User: A phenylalanine on one helix of my target, a DUF6841 domain-containing protein from Alteromonadales, meets two aromatic side chains of a nanobody.

The target sequence is: MKAHLKYSIAALLCGCFTFSTQPQSEPLKPQTNTSASQEVKNIEAFFEAYMAKYNHYISQNEFKSQPYLYHDSIMVMSSSVKPYVIDAEAFYVQTQRFLDNLEKQGVRRIDWDDVNIKILDKNLAMSSNTAVRYDENNAVFNRVGVTFMLRKQESEWRITSFTVHDEGGVIKL

The starting nanobody is: QLQLVESGGGLVQAGGSMRLSCAASRNIFEAEVGWHRQAPGKQRELVAKIVFHMANPADSVKGRFTISRDNTKNTVYLQMNSLKVEDTAVYYCAAQFWFAPEPYWGQGTQVTVSS

Predicted starting complex, target first:
Amino acid sequence: MKAHLKYSIAALLCGCFTFSTQPQSEPLKPQTNTSASQEVKNIEAFFEAYMAKYNHYISQNEFKSQPYLYHDSIMVMSSSVKPYVIDAEAFYVQTQRFLDNLEKQGVRRIDWDDVNIKILDKNLAMSSNTAVRYDENNAVFNRVGVTFMLRKQESEWRITSFTVHDEGGVIKL
Amino acid sequence: QLQLVESGGGLVQAGGSMRLSCAASRNIFEAEVGWHRQAPGKQRELVAKIVFHMANPADSVKGRFTISRDNTKNTVYLQMNSLKVEDTAVYYCAAQFWFAPEPYWGQGTQVTVSS
């Protein structure tokens, strides 16, 4: 209820016949380091959940429905692959095939070797990460660089773009 | 974008050997790379694929054809031994990245096996 309020539109047909009270403009307050610091921790937890979901698939052959990692669709590219947009459900199918192939090669665990997060504003962030894949002897199978754009949707961070590149291209933020 | 260039095709007598190369303009280690062939009047068929280090020749060529890769050269090879006239076809290299919707294709190289 809140009310508020809210506003003359439109007066319009809205069935809510509000009284036209415009809220006053407030001065913008500087964002505190605490707010940005907390969002970095939220994105770190997001990336932990990311690998938990993928590793669950490797061990159990099942993607759980939660957590959601992606927006409804994402843009994907690399230096070898032209940019394209794919919906999240189709992207999970491609990811399942990829994880099956990694398991056949002896990979048993995937992790983040490095995670570098920059908050761009309250609803946008980027991350430059190193993903590492391990075999059953805990030896490194390979590493790749992955750069993400993330956007907050309904209070949750979601990946909006995904790029794969050499680990030497990872940016320390 | 990625370009794939096949080479090594040509004319060879039945029973002979030939090695095809697929040179990639960029890194393809993350890609499934396959050799496909298309004989006149037939559909294109997979001959062999390699995923990371696991090579899988098709049953029709198992024991005669070997696929391998050299990641330092971004190149995938098809070694063809004990060639038969029915191996005559245009041979194509394809690279499918797991995060891409469609494979990238080369333009093909002709292999002709004479009796």

How do they fit together?

Model: That residue is target F98, contacted by binder F52 in CDR2 and W98 in CDR3. CDR3 also covers the target loop around V81, while CDR1 reaches target S80 and R133. All structures and outcomes here are a structural model's predictions, plausible but unverified by measurement.

User: Is H53R/A100V likely to harm binding?

Model: Yes, it is predicted to be very harmful. Originally, H53 in CDR2 hydrogen-bonds through its backbone to target Q105, and A100 in CDR3 touches target V81. The variant cannot be placed reliably, so neither replacement takes the blame alone. The starting design remains the current lead.

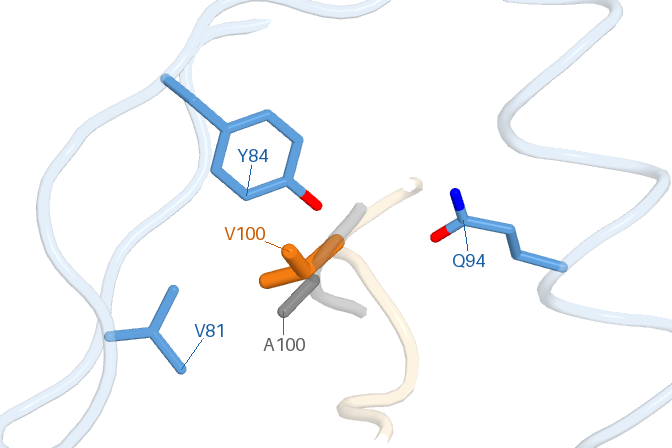
A100V, with the old side chain gray, the new one orange, and target V81, Y84 and Q94 blue. Here and below, any dashes link polar atoms that lie close in one sampled model; the text follows the consensus of the predictions, so the two can differ.

User: Will the target be bound less tightly after H53R/P57Y?

Model: No, more tightly, by prediction, and this becomes the current lead. R53 keeps the bond to target Q105 and also lies against target F141, hydrogen-bonding to its backbone. Binder position 57, also in CDR2, makes no steady contact before or after. Arginine's longer reach is the likelier explanation, though this round does not isolate it.

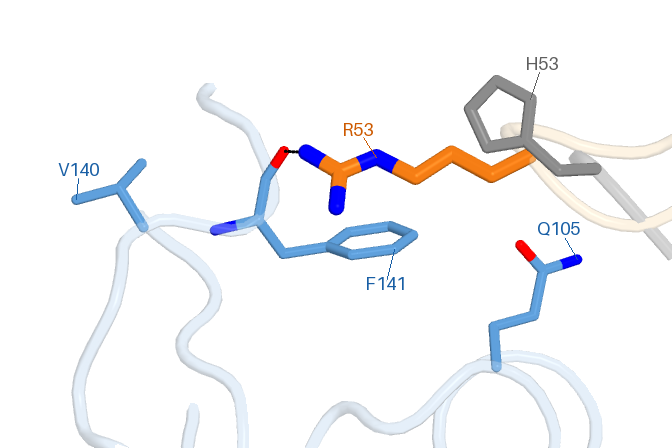
H53R beside target Q105, V140 and F141.

User: Does N27Q/F99W disrupt association with the target?

Model: Yes, severe disruption is predicted. N27 in CDR1 hydrogen-bonds to target S79 and S80, while F99 in CDR3 nestles among target V76, S78, V81 and V164. Both replacements are larger and may fit poorly, but no dependable structure shows how.

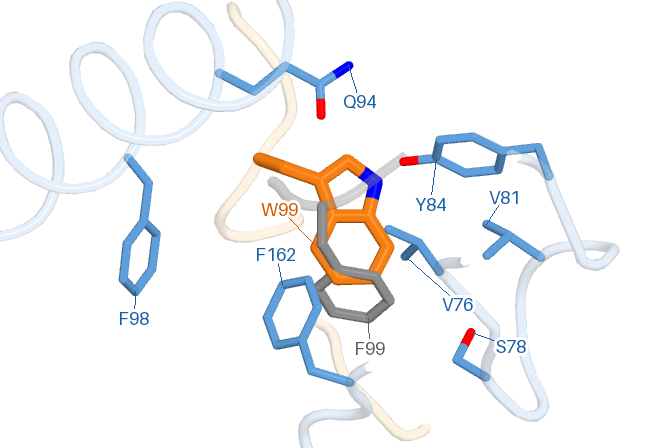
F99W among target V76, S78, V81 and Y84.

User: Is F97H/W98M likely to hurt?

Model: Yes, binding is likely weaker. In CDR3, H97 keeps the phenylalanine's contact with target V81 but loses S80. M98 touches target F98 and N101, giving up the tryptophan's contacts with target F91, F162 and Q94. Binder F99 shifts too, from target S78 and V81 toward F91 and Q94. Smaller side chains may cover this largely hydrophobic surface less well.

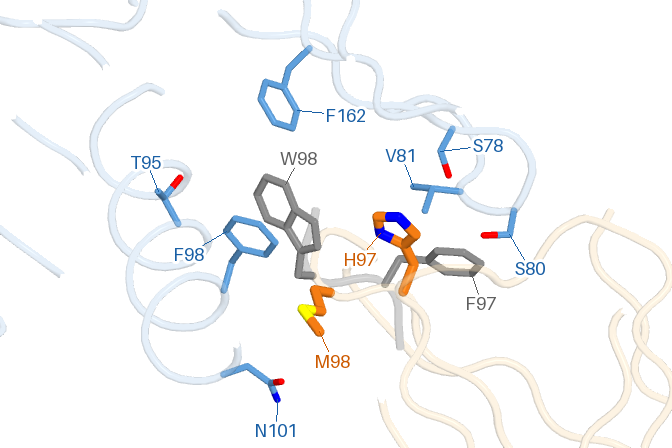
F97H/W98M near target S80, V81, F98, N101 and F162.

User: Will V51F/F99W loosen the hold?

Model: Yes, a looser hold is expected. F51 in CDR2 keeps valine's backbone bond to target Q105 and adds packing against F98, N101, L102 and Q105 of that helix. W99 retains its neighbours and gains a backbone bond to target Q94. Binder Y104 loses its bond to target K82, but otherwise the contacts do not explain the decline.

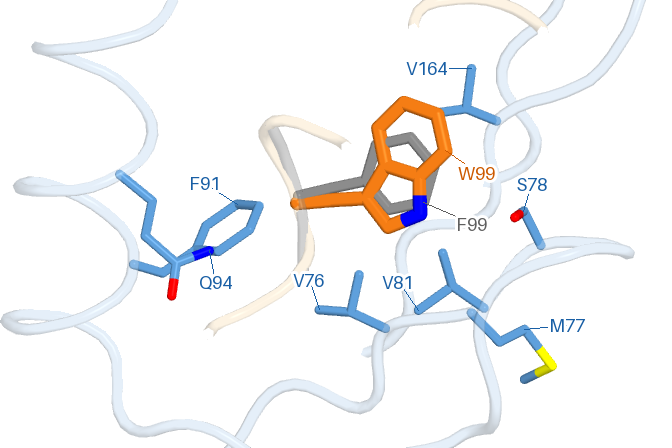
F99W with target V76, S78, V81, Q94 and V164.

User: Does F29A/A100V disrupt association?

Model: Yes, badly, in the model, which finds no convincing arrangement. F29 in CDR1 rests on target V144, V164, H165 and D166, a patch alanine could hardly span. Valine also adds bulk beside target V81, so either replacement may contribute.

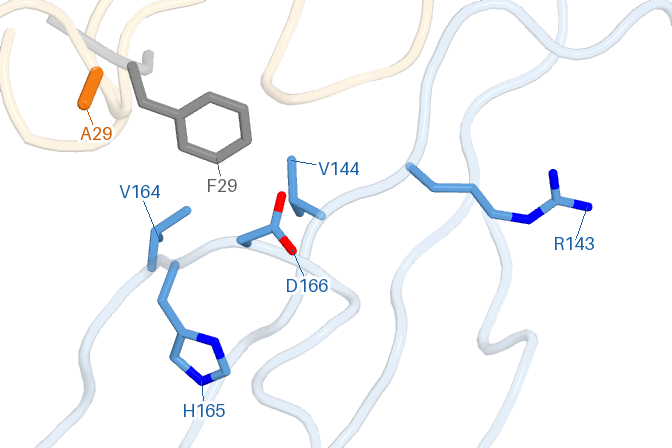
F29A facing target V144, V164, H165 and D166.

User: Is F99W/A100V likely to be harmful?

Model: Yes, likely harmful. V100 touches target V81 just as alanine does, but W99 loses the contact with target S78 and the backbone bond to target Y84. Binder Y104 again lets go of target K82. The added bulk may unsettle CDR3.

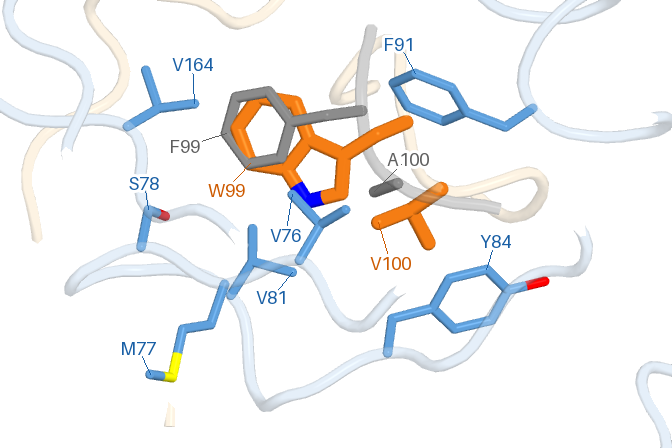
F99W/A100V against target V76, S78, V81, Y84 and V164.

User: Will binding be less tight with M54E/A100L?

Model: Yes, it is predicted to be far less tight. M54 in CDR2 leans on target Q105, and glutamate puts a charge there, while leucine may crowd target V81 where alanine fits. The variant's placement is too uncertain to confirm either idea.

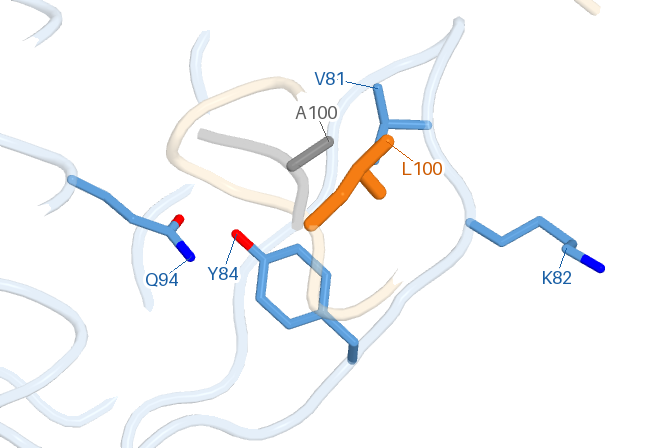
A100L near target V81, K82, Y84 and Q94.

User: Does V51K/A100V interfere with association?

Model: Yes, modelled association suffers greatly, and no trustworthy complex emerges. Lysine puts a charge where V51 meets the target helix at Q105. Every round enlarging binder A100 has also fared worse, suggesting limited room by target V81, although always alongside another replacement.

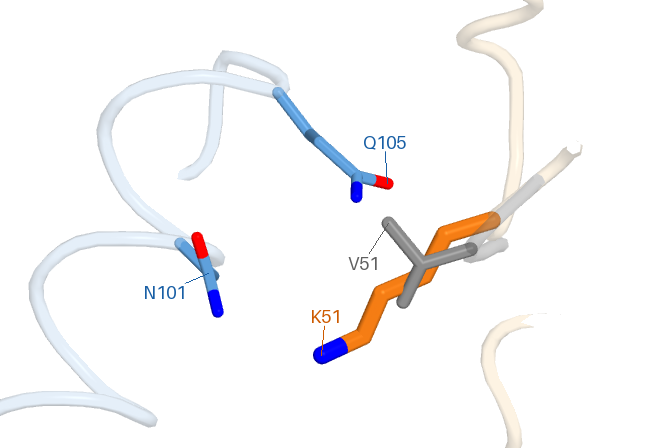
V51K beside target N101 and Q105.

User: Is F97Y/Y104P likely to damage binding?

Model: Yes, the predicted damage is large, leaving the new contacts unknown. Both original CDR3 rings touch target V81, and Y104 hydrogen-bonds to the backbone of target K82. Proline removes that ring and its hydroxyl and may distort the loop, while Y97 adds a polar group.

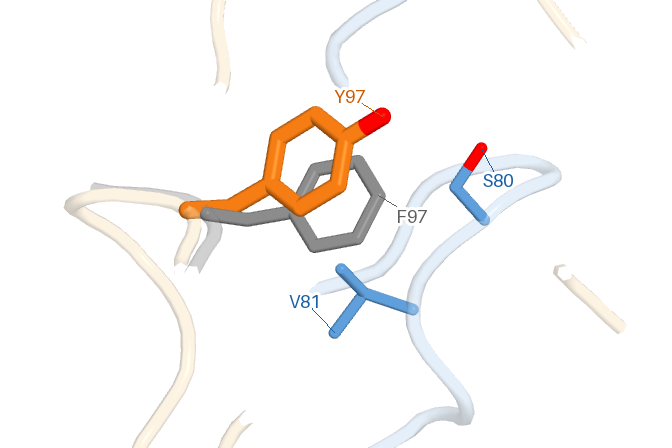
F97Y next to target S80 and V81.

User: Will the target be held less tightly after W98M/F99V?

Model: Yes, far less tightly, as computed. M98 keeps target F98 and F162 but loses F91 and Q94. V99 keeps most of phenylalanine's contacts, trading target S78 for F162, and binder Y104 loses target V81 and K82. The smaller pair probably fills this surface less completely than two aromatics.

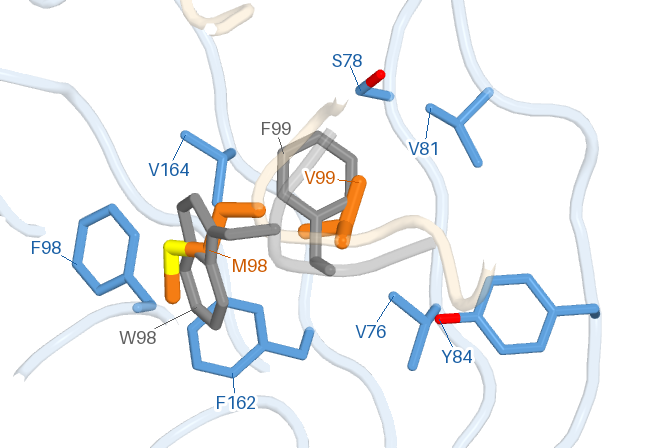
W98M/F99V among target V76, V81, F98, F162 and V164.

User: Does R26Y/F97Y disrupt the complex?

Model: Yes, heavy disruption is expected, with no clear binding geometry. R26 in CDR1 hydrogen-bonds to the backbone of target S79 and, like binder F97, touches target S80. Both variants containing F97Y fare badly, so its hydroxyl may be unwelcome, but neither isolates it.

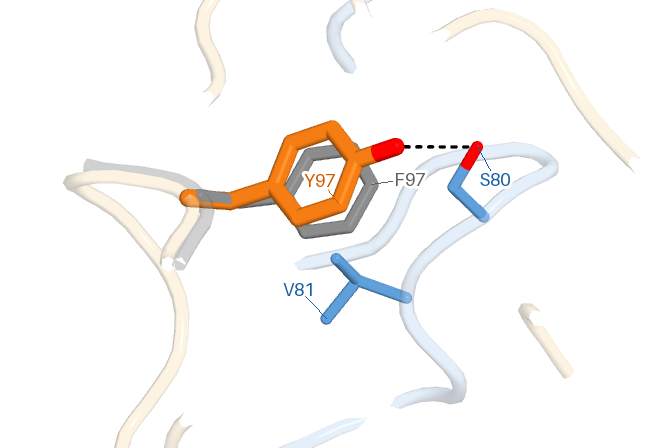
F97Y with target S80 and V81.

User: Is E30H/F52L likely to harm binding?

Model: Yes, likely very harmful. E30 in CDR1 forms a salt bridge with target R133, and F52 sits among target F98, L102, Q105 and F141. Histidine lacks the negative charge and leucine the broad ring. Either loss could matter, though the new contacts are unresolved.

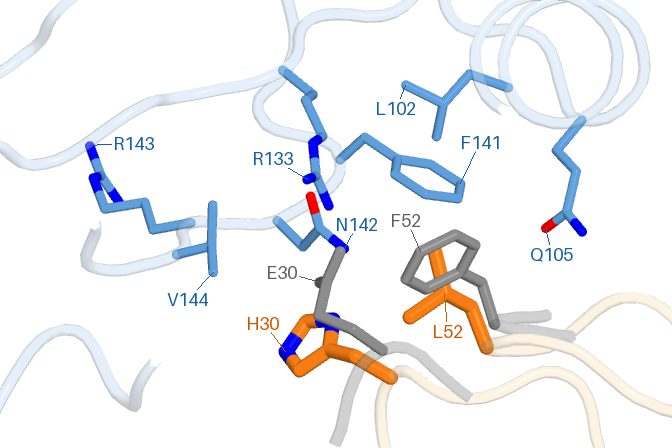
E30H/F52L laid onto the earlier design's pose, with target L102, Q105, R133 and F141.

User: Will R26N/N27S weaken the grip?

Model: No, the predicted grip is about equal, and the current lead stays. N26 keeps the bond to target S79's backbone but loses S80, while S27 keeps its backbone bond to target S80 but loses S79. Binder L2 gains a backbone bond to target S80, and binder F29 reaches target N142, perhaps compensating.

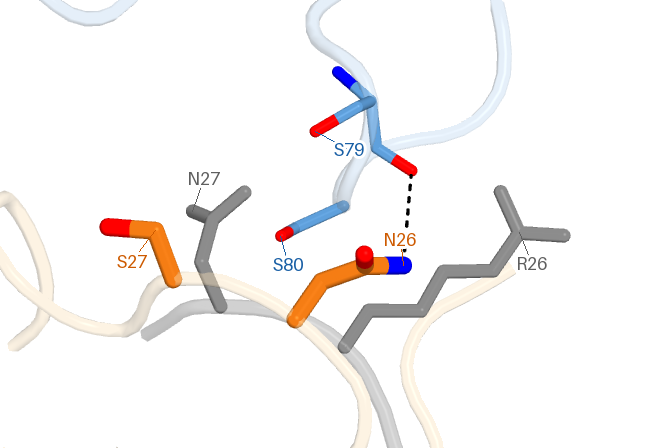
R26N/N27S beside target S79 and S80.

User: Does F99W/P101L disrupt association?

Model: Yes, severely, according to the prediction. In CDR3, F99 bonds through its backbone to target Y84, and P101 rests against that same residue. With no credible placement, the cause is unclear, but every variant carrying W99 has fallen behind.

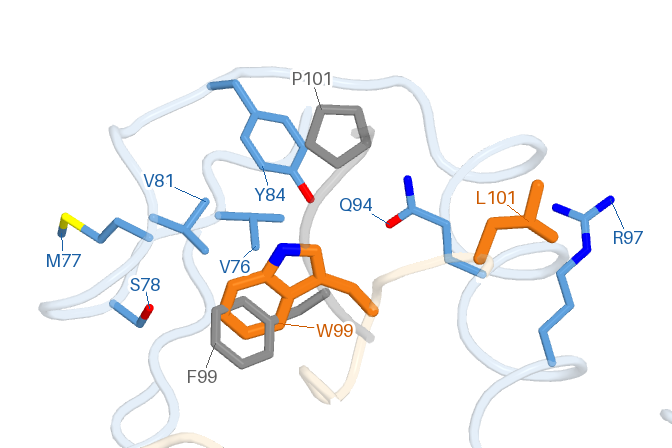
F99W/P101L near target V76, S78, V81 and Y84.

User: Is V51L/P101L likely to be harmful?

Model: No, likely beneficial, and both replacements join the current lead. L51 keeps the backbone bond to target Q105 and touches target N101, which valine in the previous lead does not. L101 contacts target Y84 as proline does. Leucine may fit the helix more closely or relax CDR3, but the credit cannot be divided.

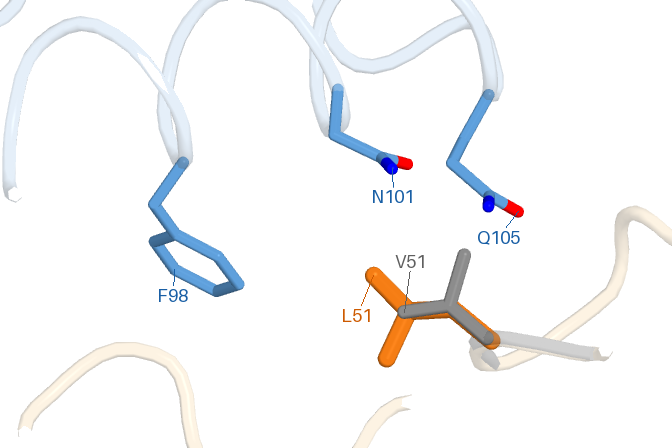
V51L facing target F98, N101 and Q105.

User: Will the target be bound less tightly after E30Q/F99H?

Model: Yes, much weaker binding is predicted. Glutamine cannot reproduce E30's salt bridge with target R133, and histidine brings polarity where F99 meets target V76, V81 and V164. Both are plausible causes, though the variant's position is uncertain.

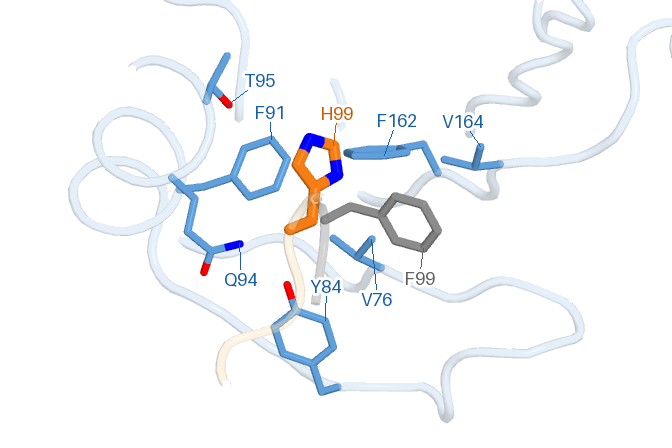
F99H laid onto the earlier design's pose, with target V76, Y84, F162 and V164.

User: Which design ranks best overall?

Model: The one carrying V51L/H53R/P57Y/P101L. It is predicted to bind far better than the start, with moderate confidence in its interface.

Its sequence is: QLQLVESGGGLVQAGGSMRLSCAASRNIFEAEVGWHRQAPGKQRELVAKILFRMANYADSVKGRFTISRDNTKNTVYLQMNSLKVEDTAVYYCAAQFWFALEPYWGQGTQVTVSS

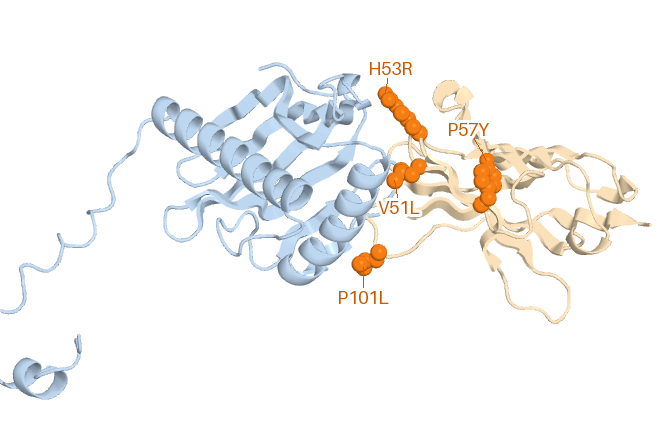
The whole final complex, target pale blue and binder pale orange, with side chains that differ from the start as orange spheres.

User: What does this target want from a binder?

Model: The predictions favor an aromatic CDR3: F97 and Y104 by target V81, W98 against target F91 and F98, and F99 among the target's valines, with a small A100 alongside. In CDR2 they favor L51 and F52 against the target helix and R53 reaching target F141. In CDR1 they favor aromatic F29 by target H165 and acidic E30 opposite target R133. Smaller polar residues are tolerated at binder positions 26 and 27, as is leucine at 101.

Because replacements come in pairs, these preferences are inferences. The predictions argue against enlarging A100, resizing F99, shrinking the other contacting aromatics, adding polarity at binder positions 97 or 99, adding charge at 51 or 54, and removing E30's charge.